# Substitutions at the interface of a minibinder and a hydrogenase subunit

The target was a bacterial hydrogenase iron-sulfur subunit, or possibly one domain of it.

Target sequence: MSEFEPKIILFYCQFCPDKGINSACSADFRMPSNIKRIRIPCAGSVDILHLMHALEAGADGAFVLACMEGDCHNETGNVKAQKRVDYVKKLLEDLGLEPDRVGIYYLNSSQGPGLKNIAKEILDKIKELGPSPLAVSEAA

Starting minibinder sequence: NELAEIMARIIKKMLLKSPDEELKIRLTSKSGPYYIVFSKNPDNIEEMFQEAEKKLDDWLEELQ

Predicted complex (target, then binder):
């Protein structure tokens, strides 16, 4: 009997989080293979459709990693991303799905070690929620 | 429009995986919750989801 292996999509901003990942975590941290990273120009590029489509395709969770306010080259992008995540949470609740299957996290370029904690938090959250009812998995 | 299509596909997957013969979807509105009921044995399944998609589209416009 196989253990639950979370399928997670992580949309991440190419500026602050990407540079922090490369500079601070490269020696000691590898993103778990359960987390498929999708690089985006900024958090404001993530739309409701991207999050919903990821979940509809069977991901157990879909998350956004954005720059902290003040570090972001596009400050309004983080506000838009937060609102879009909140809206998707509301849609999931109406559909009868767990709203915590989507979320947003913030990281600045000097907080590279914080990426390890964010990845752990995401994995722990999805393991607690369990497999998505939309997951594409076959019996056996 | 595209969001309504995605939501309809999600509902279809949930209905097919549910052990129940019906799936109720609760939509939040200004007047309070209201429900769309989906059956595994409708008179016409394609029409059921087409009507649901339109209701979802109208509801999404109200949220804006």
């Amino acid at each position: 009997m196989s253990e639950f292996e979370p399928k997670i999509i992580l949309f991440y901003c190419q500026f602050c989080p990407d540079k922090g990942i490369n500079s601070a975590c490269s020696a000691d941290f590898r993103m778990p293979s359960n987390i498929k990273r999708i690089r985006i120009p900024c958090a404001g590029s993530v739309d409701i459709l991207h999050l919903m489509h990821a979940l509809e395709a069977g991901a157990d969770g879909a998350f956004v990693l954005a720059c902290m306010e003040g570090d972001c080259h596009n400050e309004t992008g983080n506000v838009k991303a937060q609102k879009r995540v909140d809206y998707v949470k509301k849609l999931l609740e109406d559909l009868g799905l767990e709203p915590d299957r989507v979320g947003i996290y913030y990281l600045n370029s000097s907080q590279g070690p914080g990426l390890k904690n964010i990845a752990k938090e995401i994995l722990d959250k999805i393991k607690e929620l369990g497999p998505s009812p939309l997951a594409v998995s076959e019996a056996a | 429009n595209e969001l309504a299509e995605i939501m309809a596909r999600i509902i279809k997957k949930m209905l097919l995986k549910s052990p129940d013969e019906e799936l109720k979807i609760r939509l939040t509105s200004k007047s309070g919750p209201y429900y769309i009921v989906f059956s595994k044995n409708p008179d016409n399944i394609e029409e059921m989801f087409q009507e649901a998609e339109k209701k979802l589209d109208d509801w999404l416009e109200e949220l804006q």

Nothing was measured: all structures and outcomes described here were computed predictions.

## The binder's first helix and its flanking residues

The first variant changed binder isoleucine 25 to valine and glutamate 47 to lysine. Ile25, on the first strand, grazed target Asp94 and Leu95, while Glu47, on the second helix, had no lasting contact. Predicted affinity was essentially unchanged, and the starting design remained the parent. Val25 grazed only target Asp94 and Lys47 stayed free, suggesting that little depended on either original side chain.

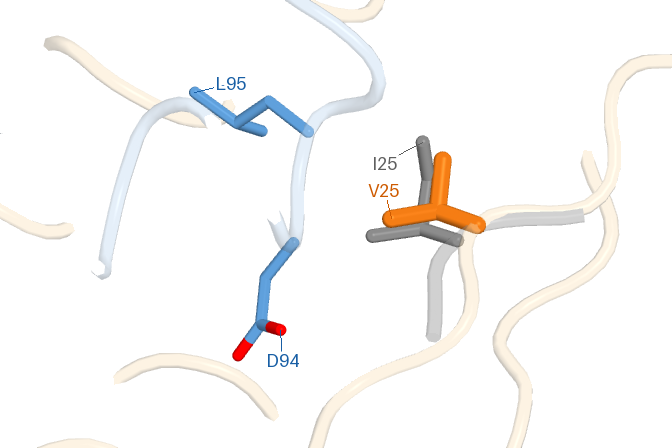
Binder isoleucine 25 to valine is shown near target Asp94 and Leu95, with the old side chain gray, the new one orange and target residues blue. Only one of the repeated predictions is pictured each time, with dashes for its possible hydrogen bonds; only those that persist from model to model count as bonds in the text.

Next, isoleucine 6 to phenylalanine was paired with tryptophan 59 to arginine. On the binder's first helix, Ile6 lay against target Met52 and Glu56; on its second, Trp59 covered target Leu91 and Asp94. Computed binding went down. The variant could not be placed reliably on the target. A bulky ring at position 6 or a charge beside target Leu91 may have disrupted the packing.

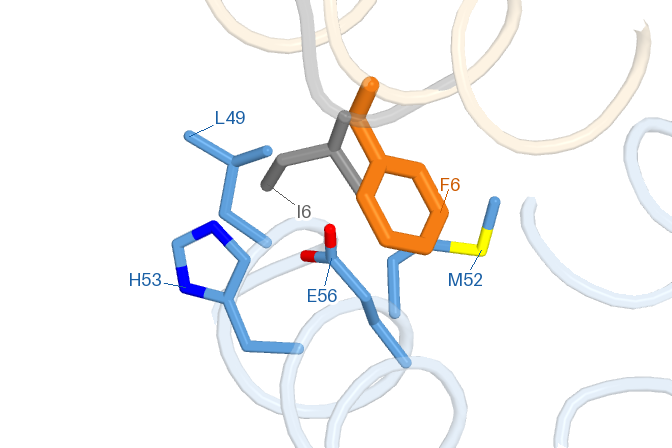
Binder isoleucine 6 to phenylalanine is shown with target Leu49, Met52, His53 and Glu56.

Lysine 17 to isoleucine came with threonine 28 to histidine. Binder Lys17, on the first helix, hydrogen-bonded to the backbone of target Ala135, and the binder's loop residue Thr28 held target Asp94 through hydrogen bonds, including a backbone bond. Predicted affinity fell. Ile17 rested on target Pro133 instead, and His28 still touched and bonded to target Asp94 but lacked the backbone bond. The altered polar contacts may have been costly in combination, though neither substitution could be blamed alone.

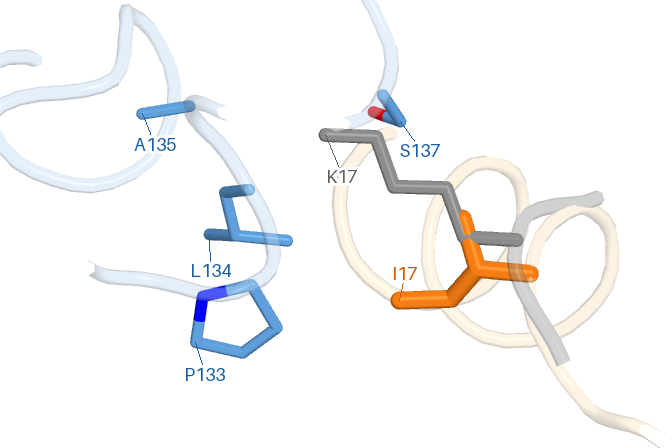
Binder lysine 17 to isoleucine is shown beside target Pro133, Leu134 and Ala135.

Threonine 28 to histidine was tried again, now with leucine 3 to phenylalanine. Binder Thr28 bonded to target Asp94, and Leu3 nestled among target Ile48, Leu49, Met52 and Leu91. Computed binding held about level, and the parent stayed. Phe3 reached only target Ile48 and Leu49, and His28 merely brushed target Tyr87. Binder Met7 moved from target Leu91 and Leu95 to Met52, binder Leu23 replaced Ile11 against target Leu95, and binder Lys17 met target Pro133. Gains apparently offset losses in this rearranged interface.

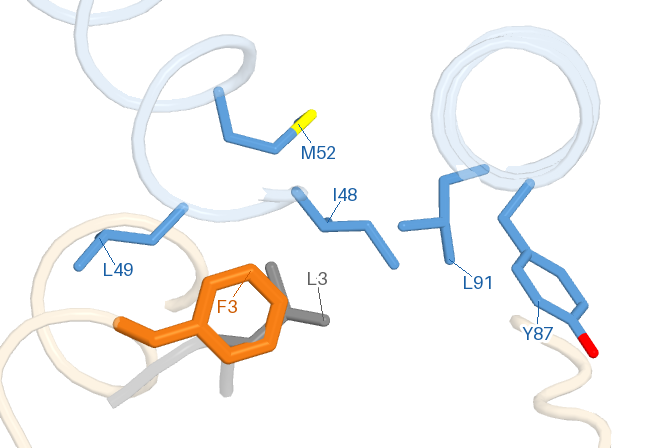
Binder leucine 3 to phenylalanine is shown among target Ile48, Leu49, Met52, Tyr87 and Leu91.

Another variant changed lysine 17 to arginine and lysine 24 to glutamate. Binder Lys17 bonded to the backbone of target Ala135, whereas Lys24, on the strand, had no regular partner. Predicted affinity scarcely moved, and neither substitution was kept. Arg17 bonded to the backbone of target Pro133 and Ala135 and leaned on Leu134; binder Glu24 remained free. Hydrogen bonds at an interface edge compete with water, which may explain the lack of benefit.

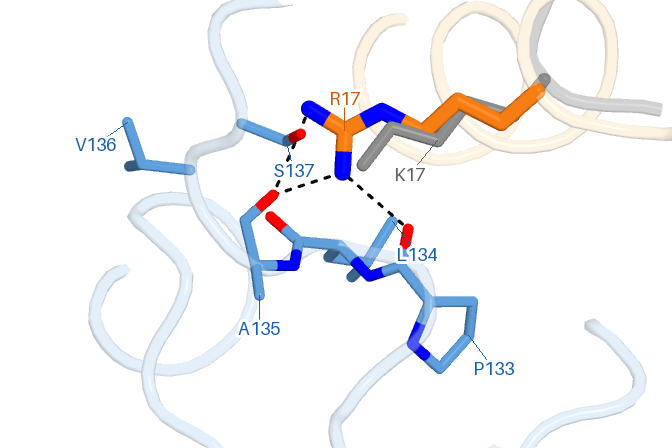
Binder lysine 17 to arginine is shown along target Pro133 through Ser137.

## The middle of the first helix and its surroundings

Isoleucine 6 to glutamine was combined with methionine 14 to isoleucine. Binder Ile6 touched target Met52 and Glu56, and binder Met14 touched target Leu97. This variant was expected to be a weaker binder. Gln6 stayed against target Met52 and hydrogen-bonded to Glu56, and Ile14 retained target Leu97, but binder Ile10 lost target Leu95. The new bond probably failed to repay poorer nonpolar packing, to which either substitution could have contributed.

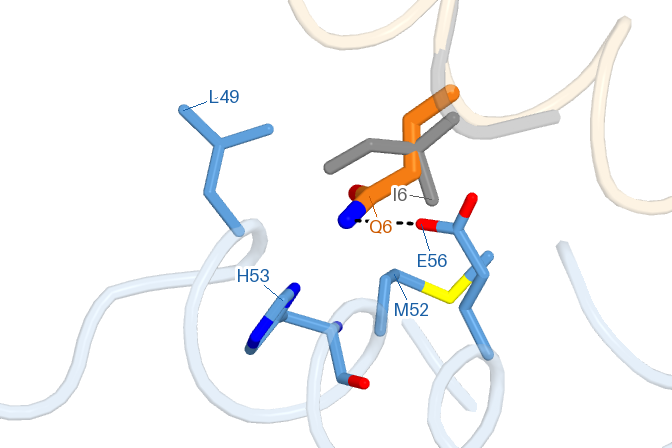
Binder isoleucine 6 to glutamine is shown with target Leu49, Met52, His53 and Glu56.

The next pair was isoleucine 10 to lysine and lysine 13 to tyrosine. Binder Ile10 sat among target Glu56, Leu95 and Leu134, while binder Lys13 formed a salt bridge with target Glu56 and bonded to its backbone. Computed binding went down sharply, and no trustworthy arrangement of the complex emerged. A likely cause was the cost of burying a charge between leucines, although the tyrosine may have added to the damage.

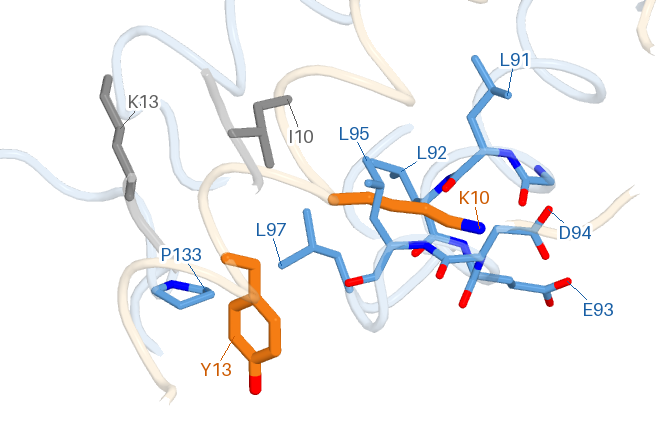
The variant with isoleucine 10 to lysine and lysine 13 to tyrosine is overlaid on the parent's pose near target Lys90 through Leu95, Leu97 and Pro133.

Glutamate 5 to arginine, on the binder's first helix, accompanied proline 19 to lysine, in a loop. Neither original residue consistently touched the target. Predicted affinity stayed much the same, and the parent was retained. The replacements found no steady partners either, so their added positive charge presumably had little to act on.

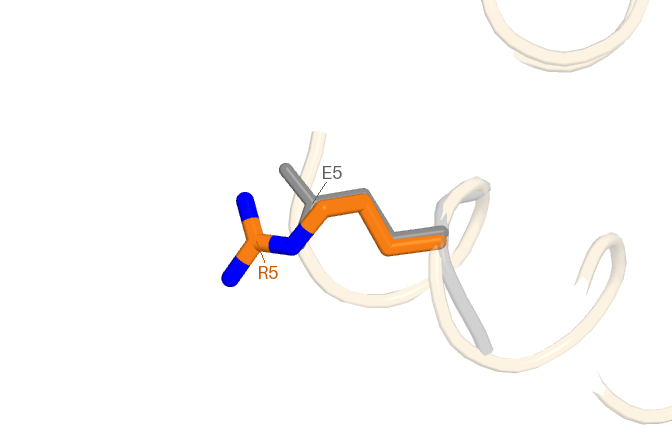
Binder glutamate 5 to arginine is shown with no target residue near enough to draw.

Isoleucine 6 to valine was then joined with lysine 13 to histidine. These altered the binder's packing against target Met52 and Glu56 and its salt bridge to Glu56, respectively. The variant was expected to bind about as well as the parent and was not adopted. Val6 kept the same partners, while His13 left target Glu56 for Leu134. Binder Leu27 gained target Asp94, and binder Ile10 lost target Leu95. A smaller aliphatic residue seemed adequate at position 6, and the salt bridge appeared replaceable in this setting.

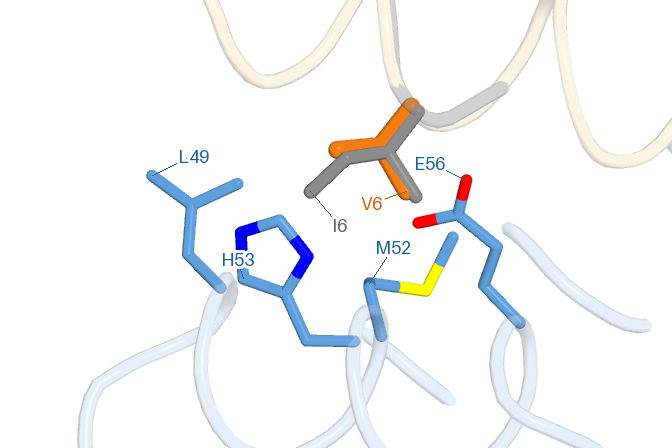
Binder isoleucine 6 to valine is shown with target Leu49, Met52, His53 and Glu56.

Lysine 17 to alanine was tested with lysine 55 to isoleucine. Binder Lys17 reached the backbone of target Ala135; binder Lys55, on the second helix, had no persistent contact. There was no appreciable change in computed binding, so the parent stood. Ala17 only skimmed target Pro133, Ile55 stayed clear, and binder Met14 picked up target Leu95. The hydrogen bond from position 17 thus appeared dispensable.

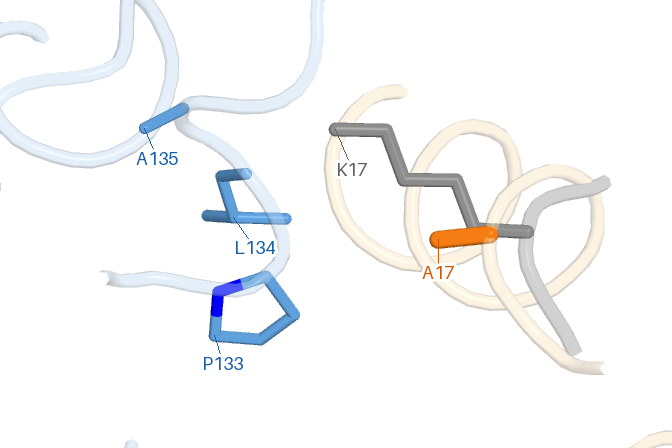
Binder lysine 17 to alanine is shown beside target Pro133, Leu134 and Ala135.

## The surface around target Leu91 and Leu95

A further variant changed methionine 7 to alanine and isoleucine 10 to aspartate. Binder Met7 spanned target Leu91 and Leu95, and binder Ile10 met target Glu56, Leu95 and Leu134. Predicted affinity fell steeply. The binder's placement was too uncertain to assign contacts. Alanine probably left the leucines poorly covered, while aspartate would have put a negative charge in a largely nonpolar site beside target Glu56.

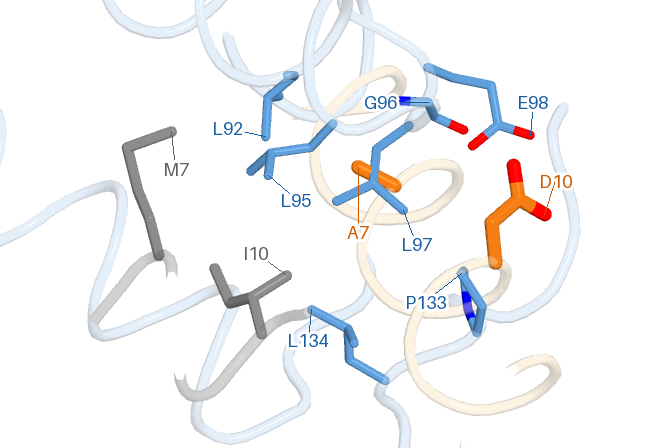
The variant with isoleucine 10 to aspartate and methionine 7 to alanine is overlaid on the parent's pose near target Leu92, Leu95, Leu97 and Leu134.

Isoleucine 10 to methionine was paired with tryptophan 59 to tyrosine. Binder Ile10 contacted target Glu56, Leu95 and Leu134, and binder Trp59 lay over target Leu91 and Asp94. Computed binding went up, and this variant became the parent. Met10 kept the isoleucine's partners and also reached target Met52. Tyr59 preserved the ring's contacts and added a hydrogen bond to target Asp94, which gained binder Leu27 as a neighbor but lost its bonds to binder Thr28. The flexible methionine may have filled its site better, and tyrosine may have suited the border between nonpolar and acidic surface, but their effects could not be separated.

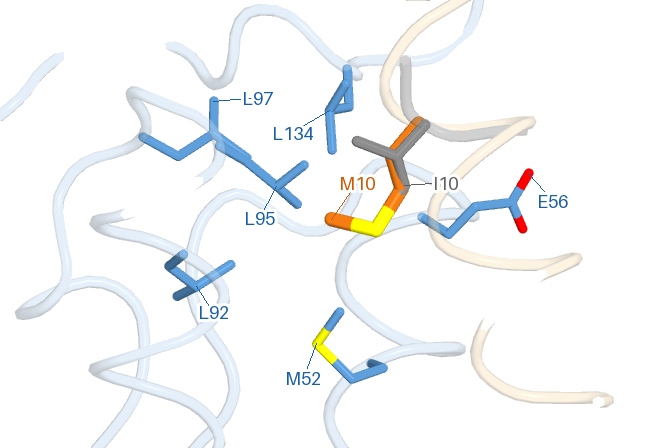
Binder isoleucine 10 to methionine is shown among target Met52, Glu56, Leu95 and Leu134.

## Along the target helix from Tyr87 to Leu95, and the binder's outer surface

In the binder's loops, aspartate 20 to lysine was combined with threonine 28 to arginine. Asp20 had no stable contact, and Thr28 now only brushed target Lys90 and Asp94. Predicted affinity was about equal to that of the parent, which was kept. Arg28 made a backbone hydrogen bond to target Asp94, and Lys20 stayed free. Neither new charge formed a salt bridge with the target, perhaps explaining the flat result.

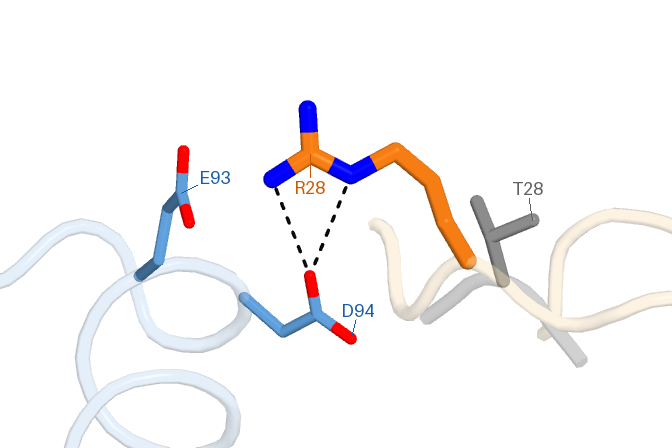
Binder threonine 28 to arginine is shown with target Glu93 and Asp94.

Next came isoleucine 25 to phenylalanine and leucine 60 to tryptophan. In this parent, Ile25 rested on target Leu95, and Leu60, on the second helix, rested on target Leu91. The variant was expected to be a much weaker binder. Phe25 still met target Leu95, but Trp60 lay against target Tyr87 instead, and binder Tyr59 lost its packing with target Asp94. Binder Lys17 and Thr28 gained backbone-mediated bonds to target Pro133 and Asp94, respectively. The larger rings may have crowded a surface already fitted by aliphatic side chains.

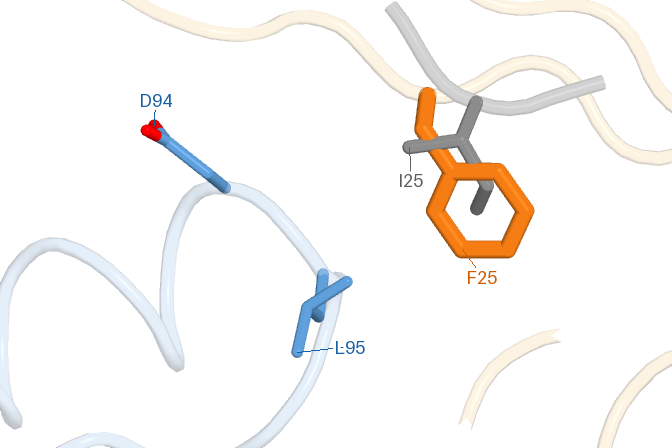
Binder isoleucine 25 to phenylalanine is shown with target Asp94 and Leu95.

Methionine 7 to phenylalanine accompanied leucine 60 to valine. Both original binder residues touched target Leu91, and Met7 also touched target Leu95. Computed binding went down. Phe7 retained these partners, but Val60 gave up target Leu91 and made a backbone hydrogen bond to target Tyr87. Elsewhere, binder Lys13 lost its salt bridge, Ile25 lost target Leu95, and Met14 shifted from target Leu97 to Leu95. New contacts from binder Leu3 to target Tyr87 and binder Thr28 to target Asp94 apparently did not compensate for a poorer fit over the leucines.

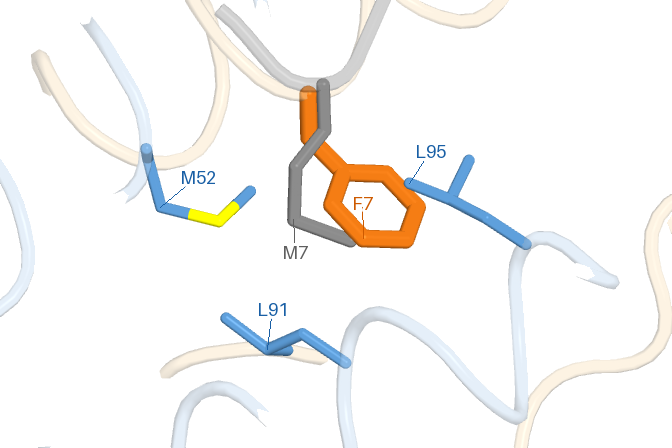
Binder methionine 7 to phenylalanine is shown with target Met52, Leu91 and Leu95.

Threonine 28 to arginine returned, this time with glutamate 47 to arginine. Binder Thr28 lightly touched target Lys90 and Asp94, and binder Glu47 had no regular partner. Predicted affinity rose, and both substitutions passed into a new parent. Arg28 lay along target Lys90 and Asp94, formed salt bridges with target Glu93 and Asp94, and made a backbone bond to the latter. Binder Met14 gained target Leu95, binder Leu27 lost target Asp94, and Arg47 stayed free. The salt bridges were a plausible cause, but Arg28 had brought no gain alongside Lys20. The accompanying substitution may therefore have mattered, perhaps through longer-range electrostatics.

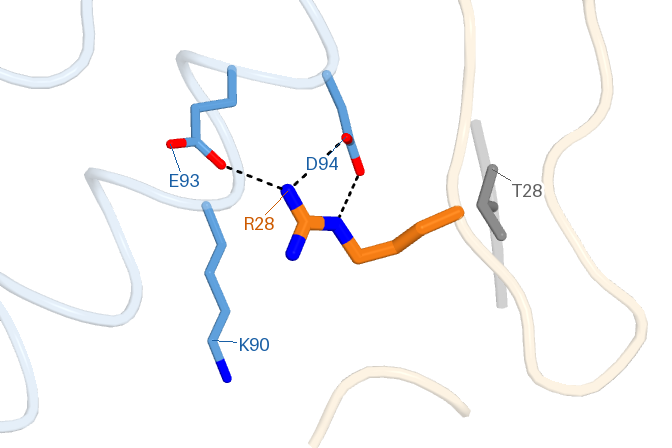
Binder threonine 28 to arginine is shown with target Lys90, Glu93 and Asp94.

Proline 42 to glutamate, in a binder loop, was paired with lysine 54 to arginine, on the second helix. Neither original residue engaged the target steadily. Computed binding went down, and the parent was retained. The new residues also lacked lasting contacts, so the interface offered no explanation.

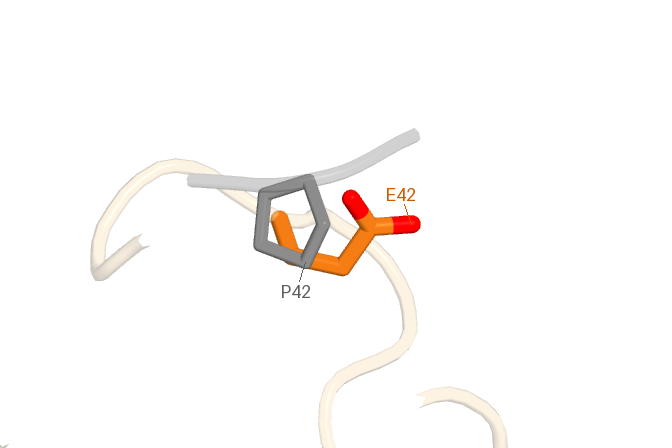
Binder proline 42 to glutamate is shown with no target residue near enough to draw.

## The interface as a whole

The best design carried isoleucine 10 to methionine, threonine 28 to arginine, glutamate 47 to arginine and tryptophan 59 to tyrosine. It was expected to be a much stronger binder than the starting design, and its interface was predicted with confidence.

Final sequence: NELAEIMARMIKKMLLKSPDEELKIRLRSKSGPYYIVFSKNPDNIERMFQEAEKKLDDYLEELQ

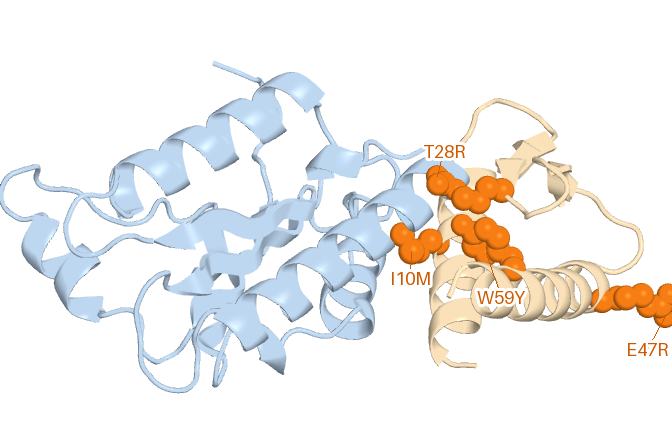
The final complex is shown with the target pale blue, the binder pale orange and the side chains that differ from the start as orange spheres.

The predictions favored a nonpolar stripe on the binder's first helix, made of Leu3, Ile6, Met7, Met10, Ile11 and Met14. It covered target Ile48, Leu49, Met52, Leu91, Leu95, Leu97 and Leu134. Binder Ile25, Leu60 and Leu63 extended the packing over target Leu95, Leu91 and Tyr87, respectively. Aliphatic side chains and flexible methionines suited this core. At its acidic rim, the favored design placed binder Arg9 and Lys13 against target Glu56, binder Arg28 against target Glu93 and Asp94, and the hydrogen-bonding ring of binder Tyr59 beside target Asp94.

The predictions most disfavored variants with a charge of either sign at binder position 10, or with large aromatic rings at 25 and 60 together. Variants with phenylalanine or glutamine at 6, arginine at 59, or phenylalanine at 7 with valine at 60 also fared worse. Because every substitution came with a partner, these preferences remained inferences, but together they pointed to an uncharged, uncrowded core bordered by positive charges and hydrogen-bond donors.